Scientist: An exposed tyrosine on a strand, next to a second tyrosine, marks this site on the KH-like domain of the GTPase Der from Nitratidesulfovibrio vulgaris.

The target sequence is: VRIPTGQLNRAMEEVITRHQPPVVRRVRPKFYYMTQAESQPPTFVLFVNDADRIQAPYAKYIEKSLRRLFGIEHAPMRVHFRSSH

The starting design, a 79-residue minibinder, is: SDDDEPVKEQYIEELKDGTAAQVMVRNGNIEVGIFDLKKLKAKIYIVKSKKDVRKIRRILRKKKFYKGLKAFEKLLKEQ

Predicted complex (target, then binder):
């Protein structure tokens, strides 16, 4: 499946707004943009201020939320985080 | 803090060469993101001064983000 960019970014904003990431080393992760890098399996990349601040429980929350919003319940799906400058 | 505030307005332009521009307002500030979607790299600019405005215009024009530039100019007028 390939998801339009507008839909991707609305989904990202909804997910982050519903449950904010925790503060790590005095900085709260900030999410800027989401893109779909691959379609088989669906692979999503989220650009953040510091990918190293994305803790595993929060990454799992993101994945679970995206699966629900995109209807990707039983298929492989990949989510990656990339730092921005 | 205000850095948790939701994005208020957002405009996205993607080009065939695998680049994208995102022009938005967050916490009352105009922010512009320039993304290389092939290399998965990004640079974020926040407008704090006229110097930042000039820099962002140059970048958007050079990279041919004309819709992004139009959106940027619109947001500048609204401030």
């Amino acid at each position: 499946v390939r998801i339009p960019t507008g839909q991707l970014n609305r989904a990202m904003e909804e997910v982050i707004t519903r449950h904010q990431p925790p503060v790590v080393r005095r900085v709260r992760p900030k999410f800027y943009y989401m893109t779909q890098a691959e379609s088989q399996p669906p692979t999503f990349v989220l650009f953040v201020n510091d990918a190293d601040r994305i803790q595993a429980p929060y990454a799992k929350y993101i994945e679970k939320s995206l699966r629900r919003l995109f209807g990707i319940e039983h298929a492989p799906m990949r989510v990656h985080f990339r730092s921005s400058h | 803090s205000d850095d948790d505030e939701p994005v208020k307005e957002q405009y996205i332009e993607e080009l065939k060469d695998g680049t994208a521009a995102q022009v938005m307002v967050r916490n009352g500030n105009i922010e512009v993101g320039i993304f290389d979607l092939k290399k998965l790299k990004a640079k974020i600019y926040i407008v704090k001064s006229k110097k930042d405005v000039r820099k962002i215009r140059r970048i958007l024009r050079k990279k041919k983000f004309y819709k992004g530039l139009k959106a940027f100019e619109k947001l500048l007028k609204e401030q």

Colleague: That tyrosine is the target's Tyr33, and the binder surrounds it with Ile12, Glu14, Gln22, Phe35 and Leu37. All structures and binding effects here are predictions, not measurements, and may be mistaken. Each trial edits the parent, meaning the best design so far.

Scientist: What happens with Q10Y, in a binder loop, and I12L, on its first strand?

Colleague: The pair is inferior by the score. In the parent, Ile12 rests against the target's Thr5, Asn9 and Tyr33, while binder Gln10 only grazes Asn9. Leucine branches differently and may fit less well, but the variant has no reliable pose, and neither edit can be singled out.

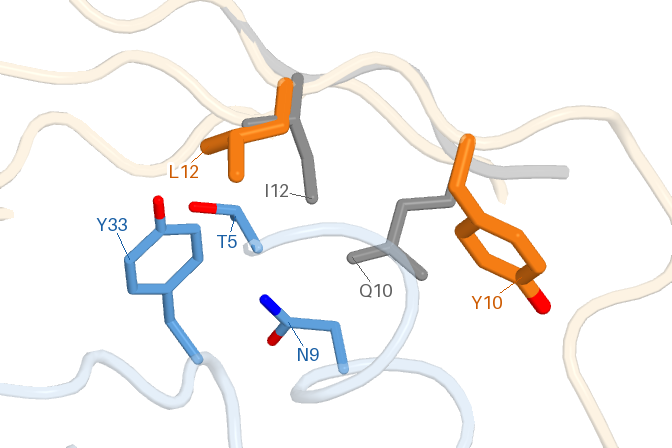
I12L and Q10Y are laid onto the parent's pose near target Thr5, Asn9 and Tyr33, with old side chains gray, new ones orange and target residues blue. In every panel, a dashed line is a polar contact in that particular model; the text counts only contacts that most of the models share.

Scientist: And E14L on the first strand, with I44E on the fourth?

Colleague: By the score, that is inferior. The binder's Glu14 hydrogen-bonds to target Thr5 and Tyr33, and its Ile44 lies against target Tyr32 and Ser84. Leucine cannot make those bonds, and glutamate puts charge on a nonpolar contact. Either could matter, though the new placement is uncertain.

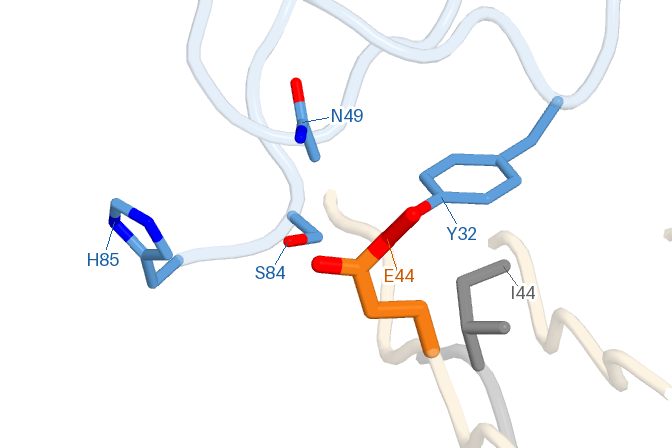
I44E is shown with target Tyr32, Asn49, Ser84 and His85.

Scientist: What about I12L with K41G, on the fourth strand?

Colleague: This too is inferior by the score, with no dependable pose. Binder Lys41 only brushes target Phe47, but glycine could loosen the strand. Both variants with I12L fall behind, which casts suspicion on that edit without isolating it.

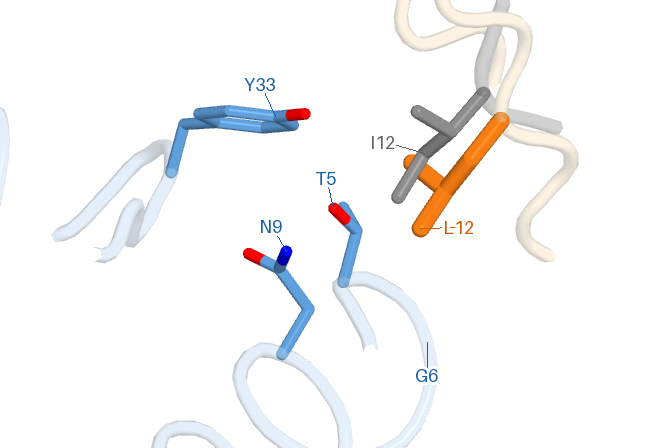
I12L appears beside target Thr5, Gly6, Asn9 and Tyr33.

Scientist: How does L40V fare, alone on the fourth strand?

Colleague: It is inferior to the parent by the score. Binder Leu40 reaches a patch formed by target Val45, Phe47 and Arg82. Valine is also hydrophobic but shorter, so it may not fill that space. The variant cannot be placed well enough to tell.

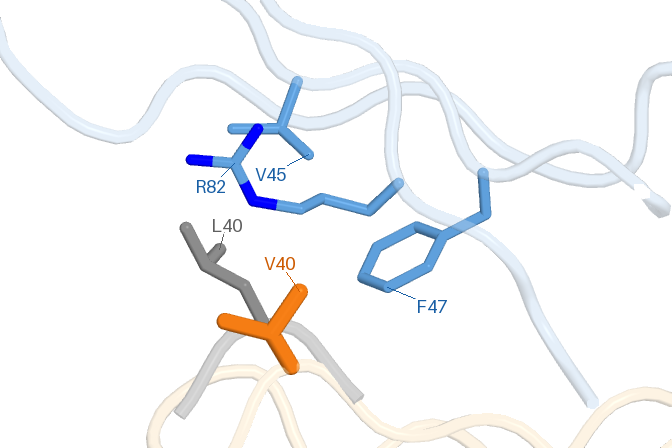
L40V is drawn with target Val45, Phe47 and Arg82.

Scientist: Further along that strand, what does I46T do?

Colleague: It is superior by the score and becomes the parent. Neither isoleucine nor the smaller, more polar threonine keeps any lasting contact with the target, so the contacts don't explain the gain.

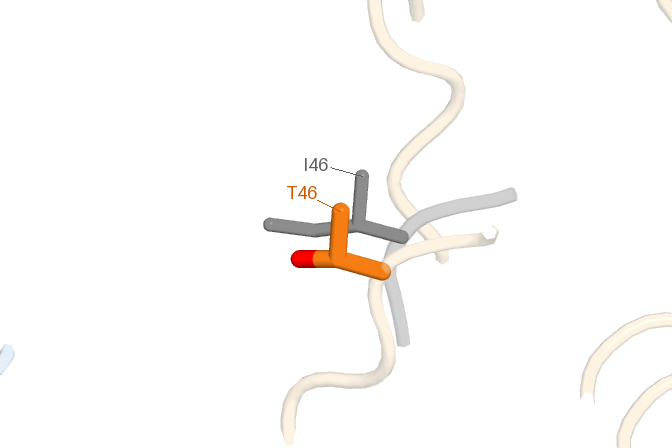
I46T is shown with no target residue near enough to draw.

Scientist: What about E5N in the N-terminal loop, with F35Y on the third strand?

Colleague: Together they are superior by the score, and both are kept. Binder Glu5 has no stable partner, whereas Asn5 touches target Ile16 and hydrogen-bonds to Gln20 and the backbone of Pro29 and Phe31. An amide, able to donate and accept, plausibly suits that exposed backbone. Binder Tyr35 retains phenylalanine's contacts with target Tyr33 and Phe47. The credit cannot be divided.

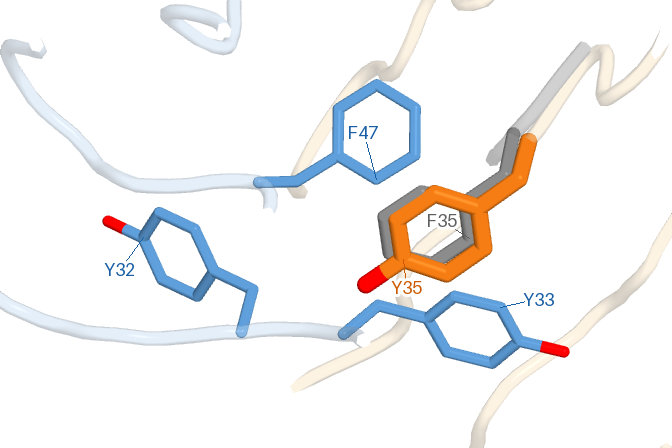
F35Y appears among target Tyr32, Tyr33 and Phe47.

Scientist: And I44P, on the fourth strand?

Colleague: That is far inferior by the score. Proline still meets target Tyr32 and Ser84, but binder Ala42 loses its backbone hydrogen bond to target His85. New contacts, including a salt bridge from binder Arg26 to target Glu13, don't compensate. Proline lacks a backbone NH and probably distorts the strand.

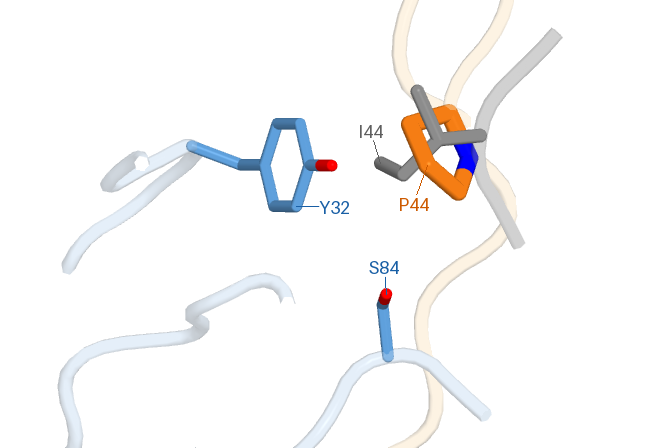
I44P is shown beside target Tyr32 and Ser84.

Scientist: What comes of Q22R, on the second strand?

Colleague: The variant is superior by the score and is carried forward. Like glutamine, arginine lies against target Tyr33 and bonds to the backbone of Tyr32, but it adds a salt bridge to target Glu13, a likely source of the gain. The binder's Glu31 and Tyr35 also gain contacts with target Tyr32. Its Ala42 loses the bond to target His85 here too, so that bond seems dispensable.

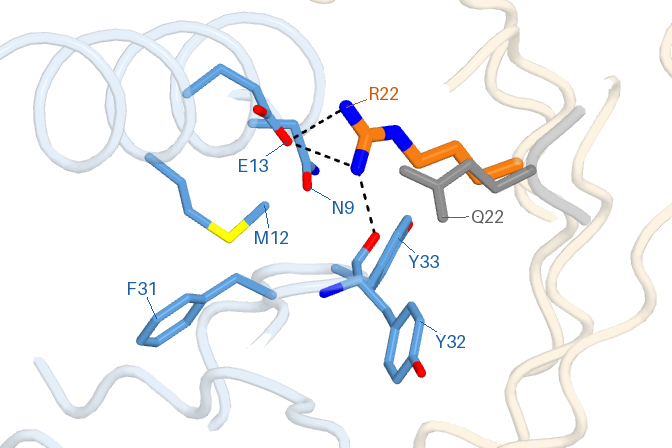
Q22R is drawn with target residues including Glu13, Tyr32 and Tyr33.

Scientist: Suppose N5E and R22E come together?

Colleague: The result is far inferior by the score, and no pose is trustworthy. Binder Asn5 has no persistent contact in this parent, while its Arg22 pairs with target Glu13. Glutamate at 22 would turn that attraction into repulsion, although the charge added at 5 may contribute.

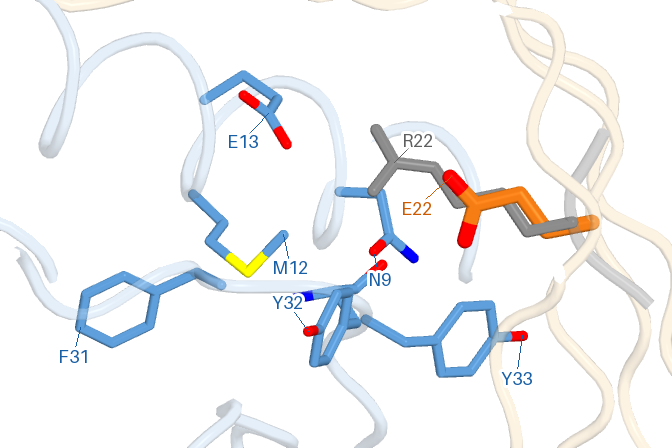
R22E is laid onto the parent's pose near target Glu13, Tyr32 and Tyr33.

Scientist: How about R26L, on the second strand?

Colleague: By the score it is far inferior. Binder Arg26 sits near the like-charged target Lys30, yet hydrogen-bonds to the backbone of target Phe31. Leucine still touches Lys30 and removes the repulsion, but gives up that bond. Binder Glu31 gains a salt bridge to Lys30, while binder Leu40 loses a backbone bond to target Arg82. The lost bonds seem to outweigh the better charge pairing.

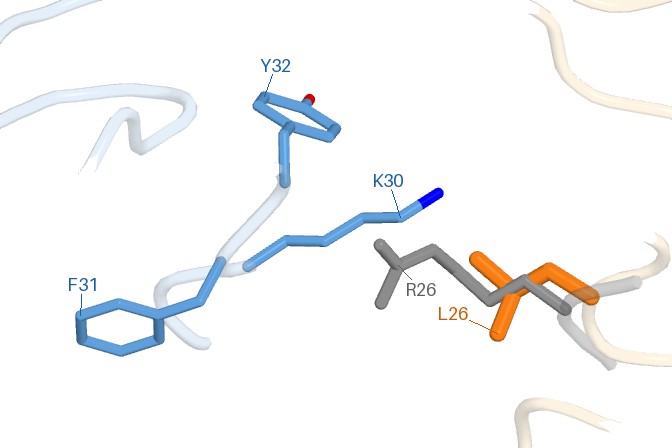
R26L appears with target Lys30, Phe31 and Tyr32.

Scientist: What does Y35E do on the third strand?

Colleague: It leaves the design far inferior by the score. Binder Tyr35 nestles among target Tyr32, Tyr33 and Phe47 and bonds to the backbone of Tyr32. With glutamate, no convincing pose emerges. It presumably fails to cover those rings and is costly to pull out of water.

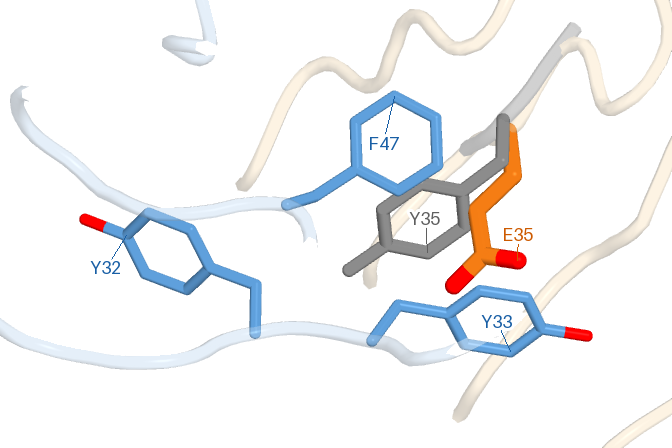
Y35E is laid onto the parent's pose beside target Tyr32, Tyr33 and Phe47.

Scientist: And P6L in the N-terminal loop, with E78Q in the second helix?

Colleague: That pair is superior by the score and gives the new parent. Binder Pro6 only skims target Thr17, and neither new residue holds a contact. Nearby, binder Asp4 now meets target Lys30, binder Asn5 regains target Ile16 and Gln20, and binder Arg26 no longer crowds Lys30. Removing proline may let the loop settle, but E78Q could also play a part.

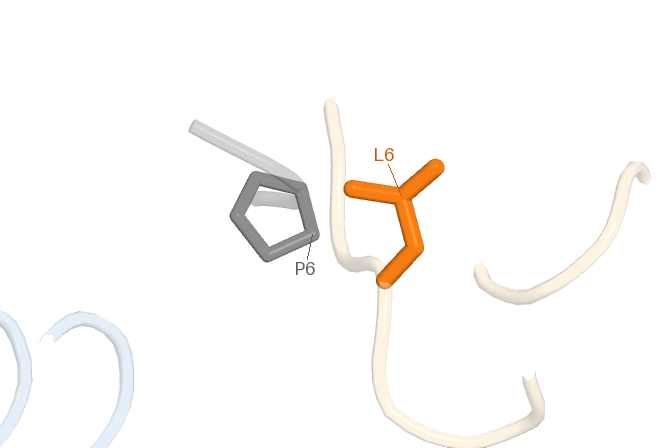
P6L is shown with the old binder laid onto the new pose and no target residue close enough to draw.

Scientist: What about Q10Y by itself?

Colleague: It is about level by the score, so the parent stays. Glutamine grazes target Glu13, and tyrosine merely brushes target Gly6, Asn9 and Arg10, suggesting a peripheral position. That points further toward I12L in the first trial, although the parent differs.

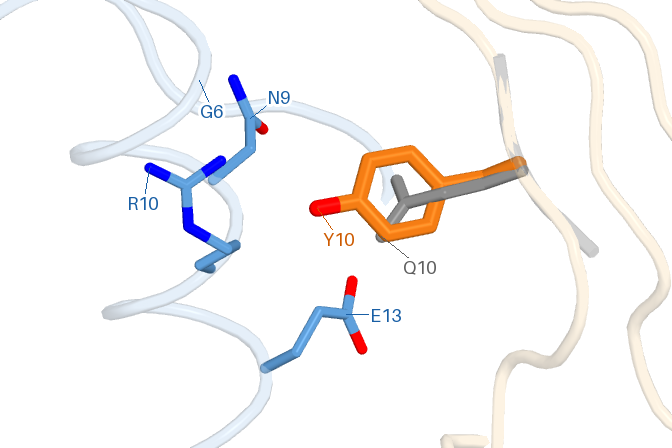
Q10Y is drawn near target Gly6, Asn9, Arg10 and Glu13.

Scientist: How do D4Y, in the N-terminal loop, and R22L fare?

Colleague: They are far inferior by the score, with no credible placement. Binder Asp4 lies against target Lys30, where tyrosine would add bulk and remove a complementary charge. Leucine at 22 can neither pair with target Glu13 nor bond to the Tyr32 backbone. Both variants that replace Arg22 drop sharply, but each carries another edit.

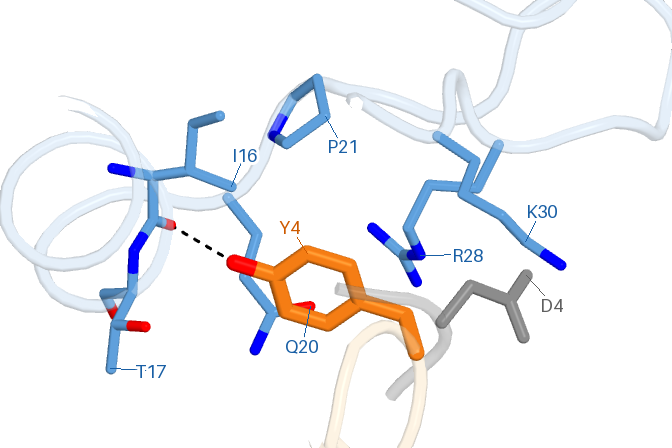
D4Y appears with target residues including Gln20, Arg28 and Lys30.

Scientist: And Q10H with L40D?

Colleague: The combination is inferior by the score. Histidine, like glutamine, hardly reaches the target. Binder Asp40 forms a salt bridge with target Arg82 but gives up leucine's contacts with Val45 and Phe47, and hydrogen bonds disappear elsewhere. Taken with L40V, this suggests the position needs hydrophobic reach more than a matching charge.

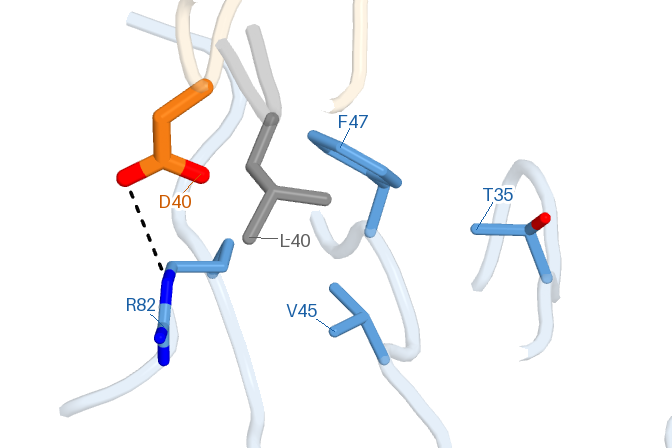
L40D is shown with target Thr35, Val45, Phe47 and Arg82.

Scientist: What follows from N5D with A42V, on the fourth strand?

Colleague: That variant is far inferior by the score. Aspartate lacks asparagine's donor group, and the bonds to target Gln20, Pro29 and Phe31 vanish. Binder Val42 keeps target Ser84 but trades Phe47 for Tyr32, and the whole pose shifts. Either the lost amide or the added bulk could be responsible.

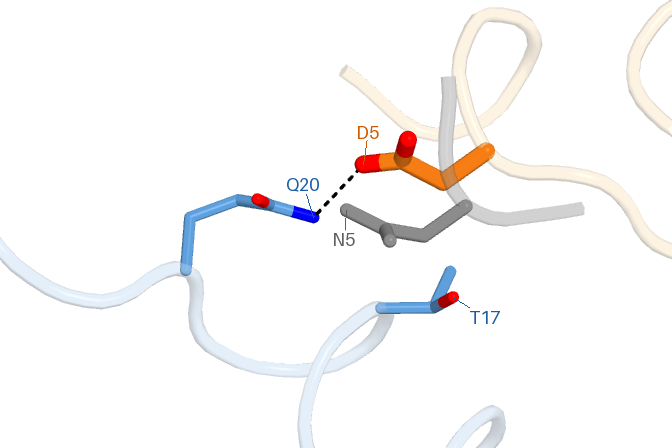
N5D is shown near target Thr17 and Gln20, with the old binder laid onto the new pose.

Scientist: What about I12M with E31G, on the third strand?

Colleague: By the score, the pair is far inferior. Methionine keeps isoleucine's contacts with target Asn9 and Tyr33 but misses Thr5. Glycine loses glutamate's contact with target Tyr32 and may weaken the sheet. The two effects cannot be separated.

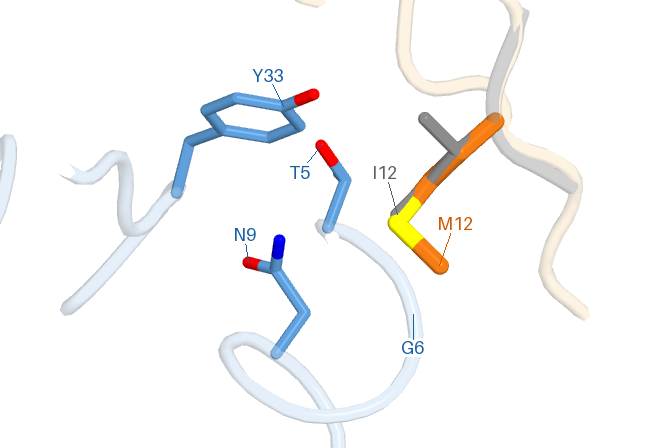
I12M appears beside target Thr5, Gly6, Asn9 and Tyr33.

Scientist: How does E14Y do on its own?

Colleague: It is inferior by the score. Glutamate's hydrogen bonds to target Thr5 and Tyr33 give way to a glancing touch on Tyr33, and binder Ile12 also loses Thr5. Binder Asp2 gains a salt bridge to target Arg28, apparently not enough. A carboxylate seems to suit those two hydroxyls better than a bulky ring does.

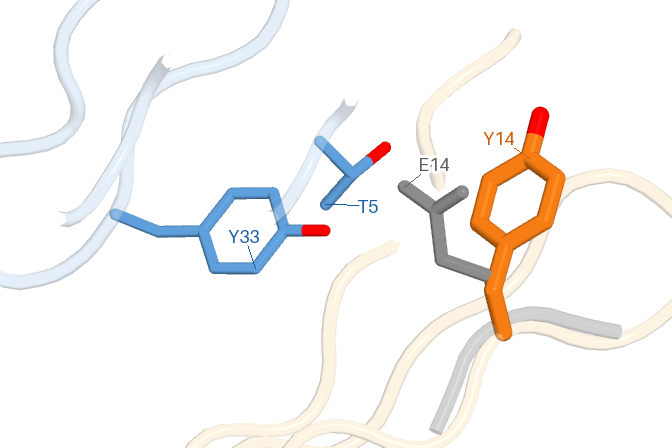
E14Y is drawn with target Thr5 and Tyr33.

Scientist: And E31L with L37Q, in the loop after the third strand?

Colleague: The score is essentially unchanged, and neither edit is kept. Binder Leu31 leans on target Tyr32 as glutamate does. Binder Gln37 preserves leucine's contacts with target Tyr33 and Thr35 and adds hydrogen bonds to both, while binder Glu14 loses its bond to Tyr33. Gains and losses may cancel.

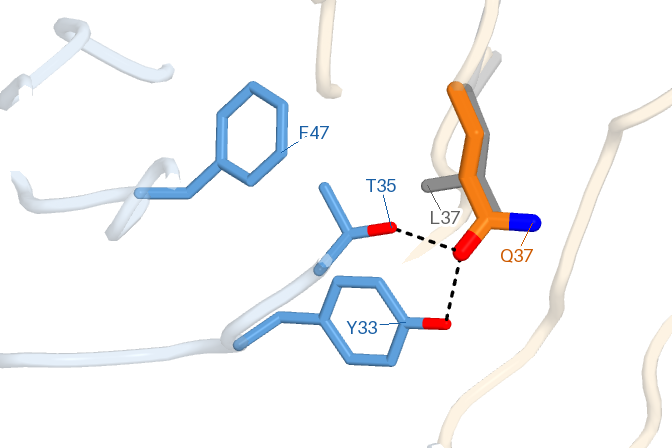
L37Q is shown with target Tyr33, Thr35 and Phe47.

Scientist: Which design is best overall?

Colleague: The one carrying E5N, P6L, Q22R, F35Y, I46T and E78Q. It is far superior to the start by the score, and its interface is predicted with confidence.

Its sequence is: SDDDNLVKEQYIEELKDGTAARVMVRNGNIEVGIYDLKKLKAKIYTVKSKKDVRKIRRILRKKKFYKGLKAFEKLLKQQ

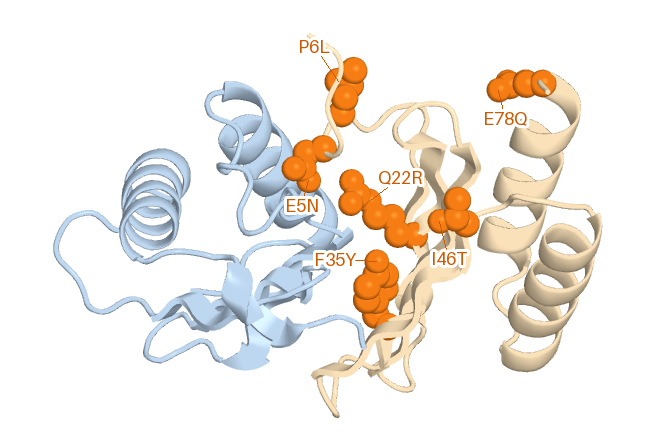
The final complex shows the target in pale blue and the binder in pale orange, with side chains that differ from the start as orange spheres.

Scientist: So what does this target want from a binder?

Colleague: The predictions favor covering the target's Tyr32, Tyr33 and Phe47 with an aromatic residue at binder position 35, and reaching its Val45 and Phe47 with leucine at 40. Around that core, they favor specific polar partners: arginine at 22 for target Glu13 and the Tyr32 backbone, arginine at 26 for the Phe31 backbone, and glutamate at 14 for the Thr5 and Tyr33 hydroxyls.

The binder's Asn5, Ile12 and Ala42 also look worth keeping, though that evidence comes from paired edits, and isoleucine remains the preferred residue at 44. Positions 10, 31 and 37 tolerate some change. The predictions argue against proline or glycine in the binder's strands, against acidic residues at 22, 35 or 40, and against trading a hydrogen-bonding side chain at 14 or 26 for bulk or hydrophobic contact alone.